# Substitutions in a minibinder against a Deinococcus HTH HARE-type domain

The surface covered by this binder belonged to an HTH HARE-type domain-containing protein from Deinococcus. It ran from the target's amino terminus across a polar helical face to an adjoining loop, opposite the first two helices of the 94-residue binder.

Target sequence: MKHAWQYVLKAAKTLHAQGQATFSPQQIVEVALGLGWAGKPQTVQHHVCNQMRADISNAPYPYLDYLGSATYRLNEEGKRAAEGL

Starting binder: QNKFKYEKNVKSFKDLFLQATRFSWPLLRTIGVDDDDKIYDAVKDIVDALLNFDEKKLKKILKKFDLSEEQKEEAIEIFRKNVEYVKEQKKRLQ

All structures and effects on binding were computed rather than measured, and may be mistaken. Each mutant was compared with its parent, the best design up to that point.

## R29F and D41N

The R29F/D41N mutant was far less likely to bind, by the model. In the parent, Arg29 on helix 1 hydrogen-bonded to target His3 and Tyr61, and Asp41 on helix 2 formed a salt bridge with target Lys40. Phenylalanine cannot make those hydrogen bonds, and asparagine lacks the charge. The mutant could not be placed reliably on the target.

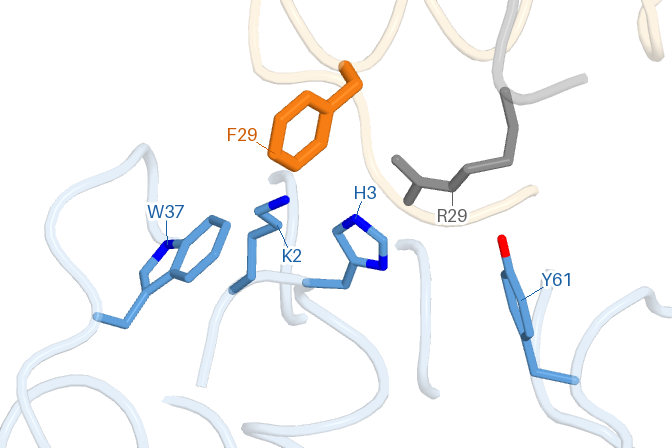
R29F overlaid on the parent's pose near target His3 and Tyr61, with the old side chain gray, the new one orange and target residues blue. Only one of the repeated predictions is pictured each time, with dashes for its possible hydrogen bonds; the text goes by what most predictions agree on, which may be fewer bonds.

## Q19V and Y40R

Together, Q19V and Y40R were predicted to impair binding severely. Binder Gln19 had hydrogen-bonded to target Asn58, while Tyr40 lay against target Gln42, Thr43 and His46. No dependable arrangement emerged, perhaps because a polar contact and an aromatic surface disappeared at once.

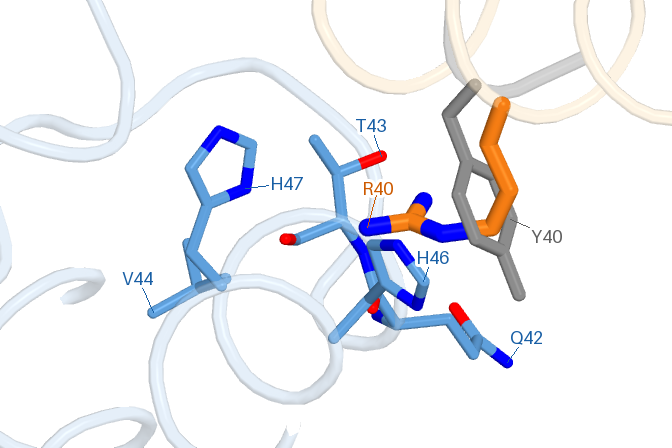
Y40R overlaid on the parent's pose near target Gln42, Thr43 and His46.

## D34R and D36G

With D34R and D36G, the binder underperformed badly in silico, and its position became uncertain. Its loop residue Asp34 had paired with target Lys2 and hydrogen-bonded to His3, and its Asp36 had bonded to the backbone of target Ala4. Arginine plausibly repelled the lysine, while glycine offered no side chain.

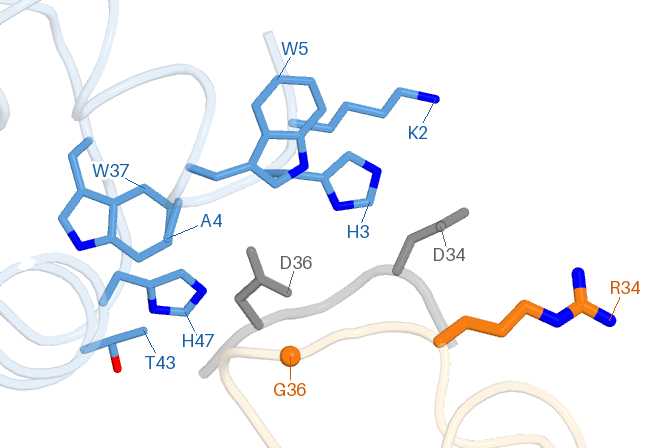
D34R and D36G near target Lys2, His3 and Ala4.

## D37H and Y40Q

The combination of D37H and Y40Q made binding much less likely, by the model. Binder Asp37 had hydrogen-bonded to target Thr43 and the Lys40 backbone, a site that probably suited a small carboxylate better than histidine. The neighboring Tyr40 ring was also gone, and no convincing complex was found.

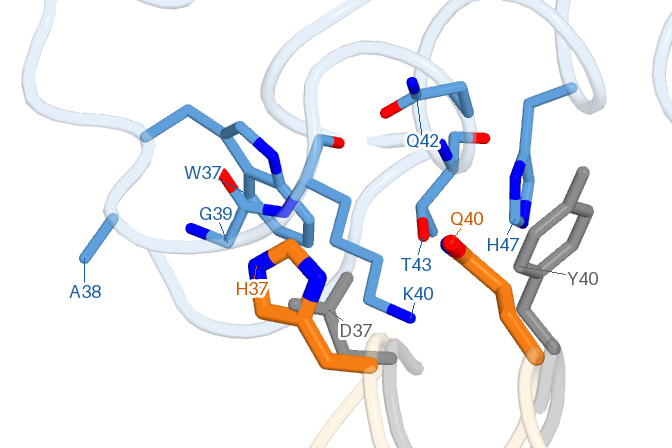
D37H and Y40Q overlaid on the parent's pose near target Lys40, Gln42 and Thr43.

## F13L and R22A

F13L with R22A was predicted to improve binding greatly, and this mutant became the parent. Binder position 13 made no lasting target contact with either side chain. Arg22 had rested against target Ile56 and Asn58; Ala22 still touched Asn58, and its backbone bonded to target Asn50. Binder Leu18 and Thr21 also reached Asn50, and Phe23 reached Asn58. A smaller side chain may have let helix 1 settle closer, although Leu13 could have contributed through the fold.

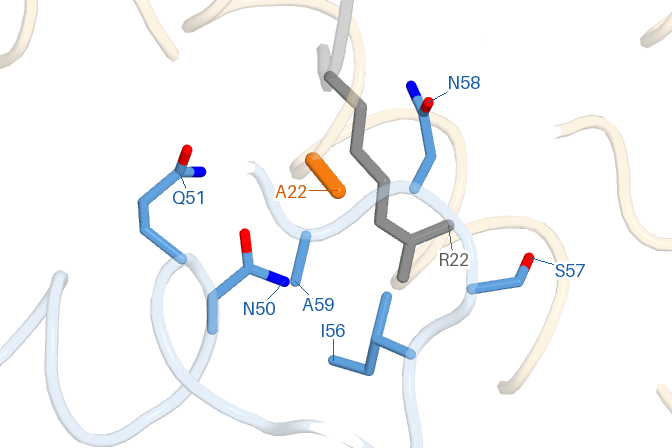
R22A near target Asn50, Ile56 and Asn58.

## R29M and Y40I

The R29M/Y40I mutant underperformed its parent by a wide margin in silico. Binder Met29 made no consistent contact, and the hydrogen bonds from positions 29 and 34 to target His3 vanished. Ile40 touched target Thr43 and His46 but missed Gln42. Either change may have loosened the interface.

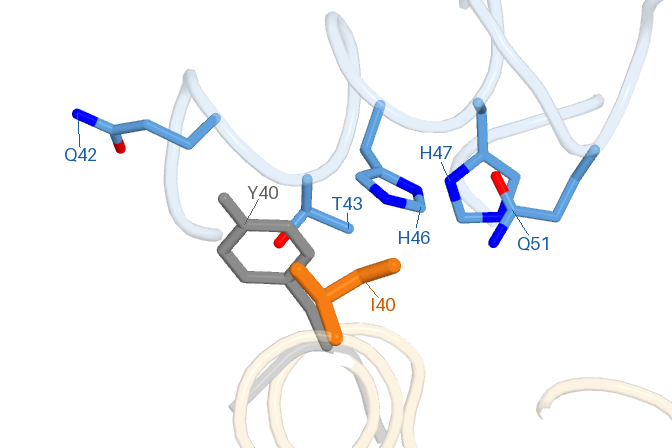
Y40I near target Gln42, Thr43 and His46.

## F23E and R29I

Introducing F23E and R29I was predicted to impair binding. Binder Glu23 replaced packing against target Asn58 with a hydrogen bond, and Ile29 lay against target Pro60 and Tyr61. These gains apparently did not offset the losses, which again included the bonds from binder positions 29 and 34 to target His3.

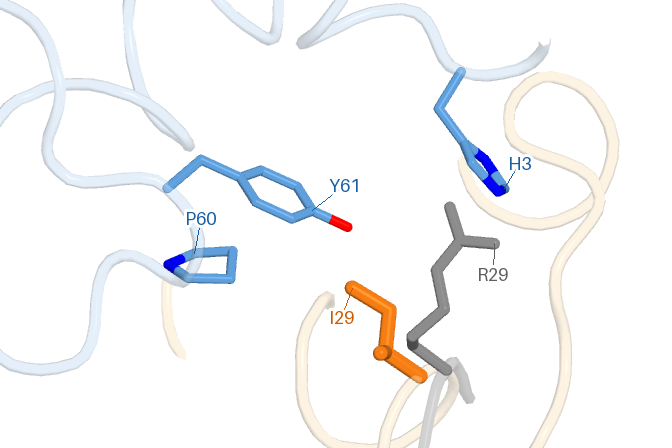
R29I near target His3, Pro60 and Tyr61.

## Q19E and R29E

Carrying Q19E and R29E, the next mutant was more likely to bind, by the model, and both substitutions were kept. In this parent, binder Gln19 had bonded only to target Ser57. Glu19 engaged the side chains and backbones of target Ser57 and Asn58 and leaned on Ile56. Glu29 exchanged the bond to target His3 for one to Tyr61. Carboxylates are good acceptors for backbone amides and hydroxyls, which may explain the gain, though neither was tested alone.

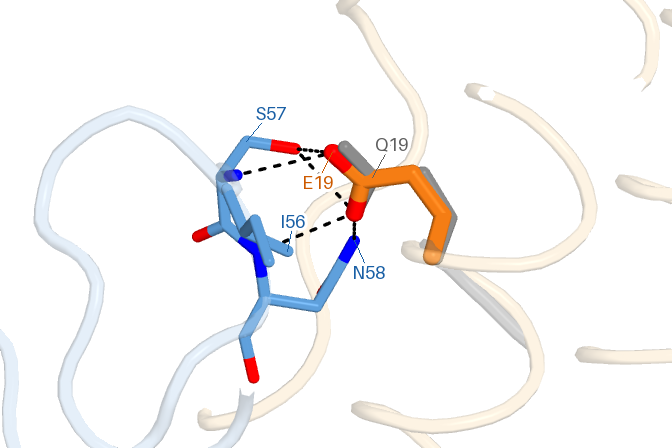
Q19E near target Ile56, Ser57 and Asn58.

## L18V and E19Q

L18V and E19Q gave a binder that underperformed in silico. Its Val18 still touched target Ile56, but the backbones of binder residues 18 and 22 released target Asn50. Gln19 bonded to target Ser57 and Asn58 without holding their backbones, consistent with a preference for glutamate.

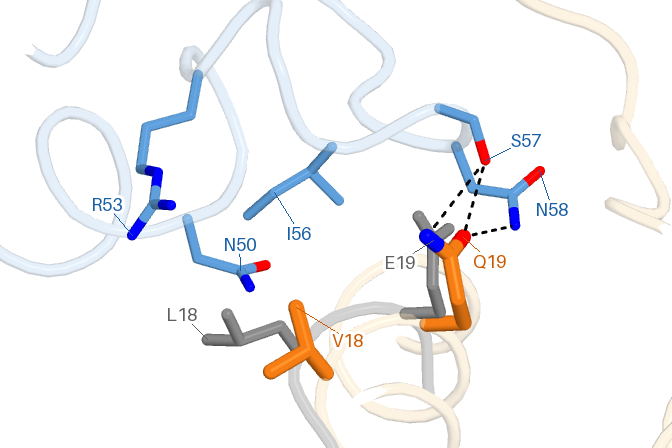
L18V and E19Q near target Asn50, Ile56, Ser57 and Asn58.

## P26K and K90L

Predicted binding improved with P26K and K90L, making this mutant the parent. Binder Pro26 had only grazed the target, whereas Lys26 hydrogen-bonded to the side chain and backbone of target Asn58 and lay against Pro60. Lysine's reach and amino group probably suited this loop, even though the backbone bonds to target Asn50 were lost. Position 90, on binder helix 4, made no regular target contact, so any contribution was presumably indirect.

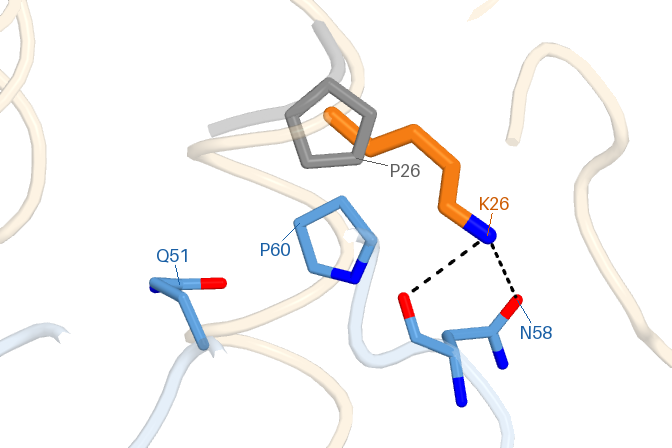
P26K near target Gln51, Asn58 and Pro60.

## K26M and Y40K

By the model, K26M with Y40K left the binder far less likely to bind. Methionine lacked the amino group that had engaged target Asn58, and lysine lacked the ring that had covered target Gln42, Thr43 and His46. The mutant had no well-defined placement, and the two effects could not be separated.

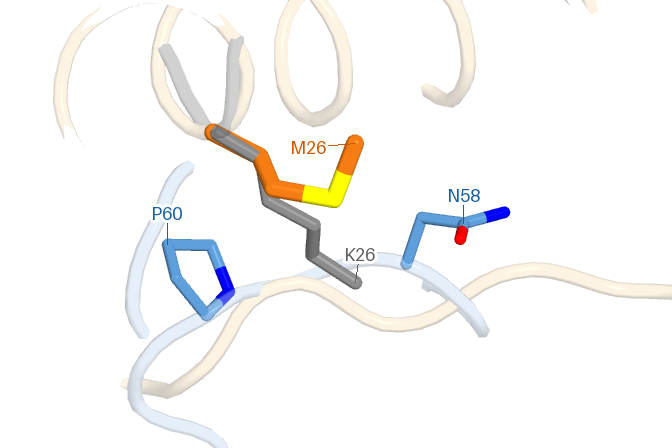
K26M overlaid on the parent's pose near target Asn58 and Pro60.

## D36S and Y40L

The D36S/Y40L mutant was less likely to bind, by the model. Binder Leu40 kept the tyrosine's partners, but Ser36 gave up hydrogen bonds to target His3 and Ala4 and only brushed the surface. Binder residues 19 and 26 also lost some bonding to target Asn58. The missing carboxylate was a plausible cause, although leucine may also have fitted less well.

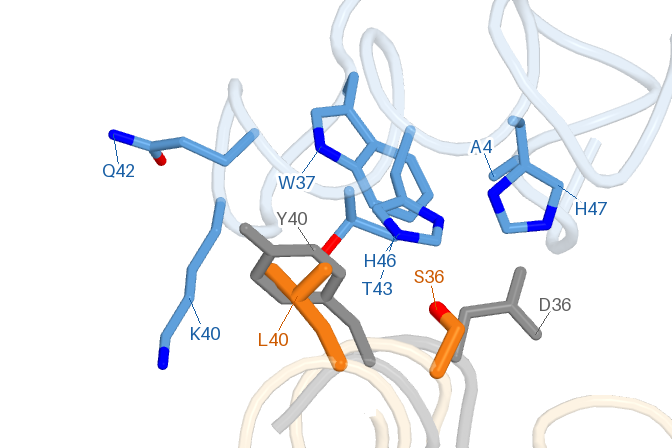
D36S and Y40L near target Ala4, Gln42, Thr43 and His46.

## F23M and A42S

F23M and A42S left predicted binding essentially unchanged, and the parent was retained. Binder Met23 rested against target Asn58 as phenylalanine had, suggesting that a ring was unnecessary. Binder position 42 formed no persistent target contact.

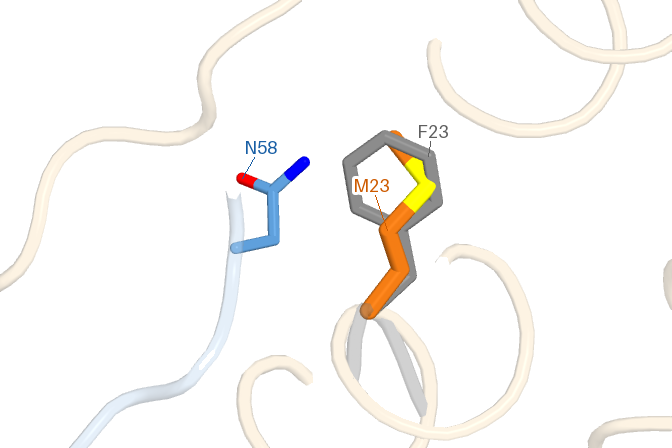
F23M near target Asn58.

## K3H and A22S

In silico, the K3H/A22S mutant roughly matched the parent and was not carried forward. Binder Ser22 added hydrogen bonds to target Asn50 and Gln51, while Glu29 lost its packing against target Tyr61. Binder position 3 only skimmed target Asn58 in both designs. Serine seemed small enough for its site, but brought no evident benefit.

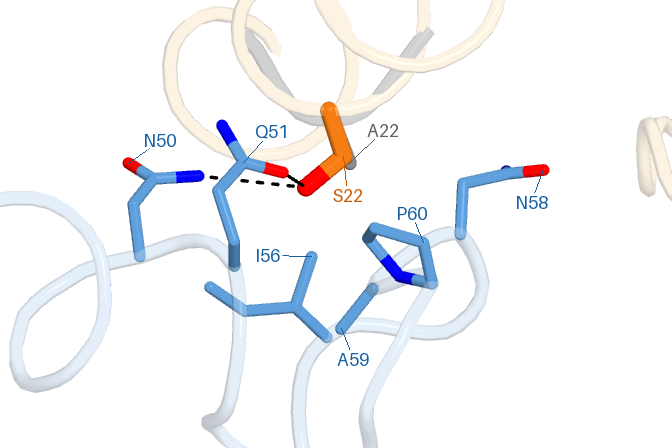
A22S near target Asn50, Gln51 and Asn58.

## F23L and D41N

Binding was about as likely with F23L and D41N as without, by the model, so the parent stood. Binder Leu23 preserved the packing against target Asn58, and Asn41 replaced the salt bridge to target Lys40 with a hydrogen bond. This tolerance pointed to R29F as the likelier liability in the first mutant, although the parents differed.

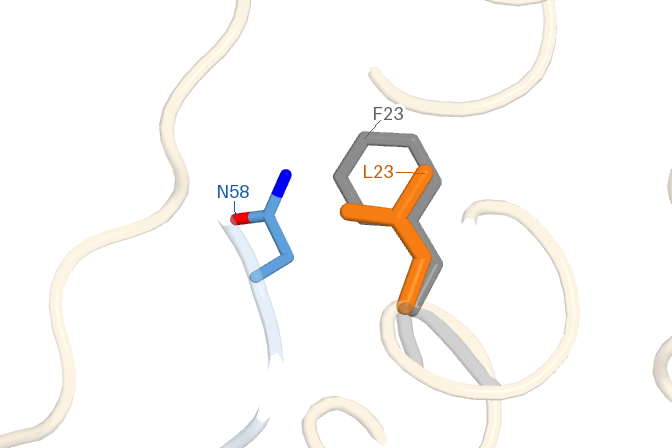
F23L near target Asn58.

## L18F and A22R

L18F combined with A22R was predicted to impair binding sharply. Binder Phe18 still touched target Ile56, and Arg22 made extensive contacts with the same loop. However, binder Glu19 lost its packing on Ile56 and its bonds to the backbones of target Ser57 and Asn58. The added bulk may have displaced it, in keeping with the earlier gain when Arg22 was removed.

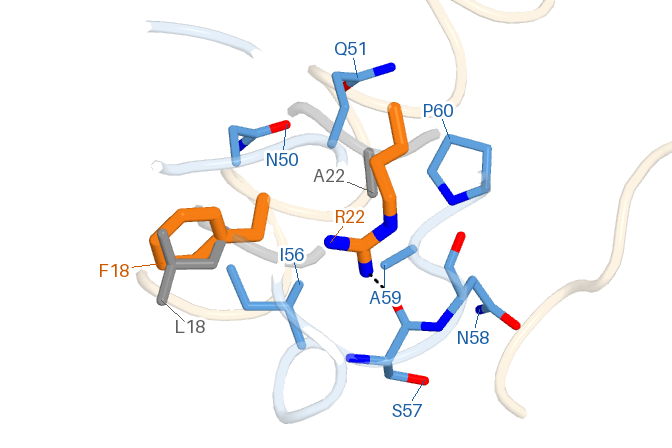
L18F and A22R near target Ile56, Ser57, Asn58 and Pro60.

## The final design

The best design carried F13L, Q19E, R22A, P26K, R29E and K90L. It far outperformed the starting binder in silico, and its interface was modelled with confidence.

Final binder: QNKFKYEKNVKSLKDLFLEATAFSWKLLETIGVDDDDKIYDAVKDIVDALLNFDEKKLKKILKKFDLSEEQKEEAIEIFRKNVEYVKEQLKRLQ

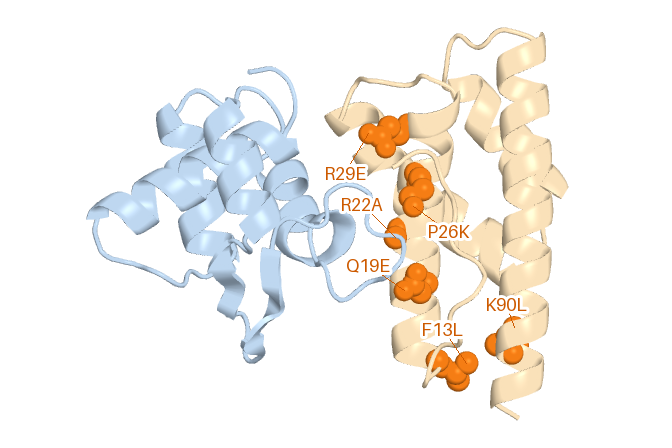
The final complex, with the target pale blue, the binder pale orange and side chains that differ from the start shown as orange spheres.

## What the target wanted from a binder

Along the target's Ile56–Tyr61 loop, the predictions favored glutamate at binder position 19, lysine at 26 and a hydrogen-bonding side chain at 29, where the best design had glutamate. They also favored leucine at 18 and a small residue at 22, while phenylalanine, methionine and leucine all served at 23. Binder Trp25, never varied, lay against target His46, His47 and Gln51.

Toward the target's amino terminus and helical face, the predictions favored keeping binder Asp34, Asp36, Asp37 and Tyr40, whereas the charge at 41 appeared dispensable. Because substitutions came in pairs, these individual preferences remained inferences. The changes to avoid, by the model, were added bulk at 18 and 22, hydrophobic residues at 29, and loss of those three aspartates or the tyrosine ring.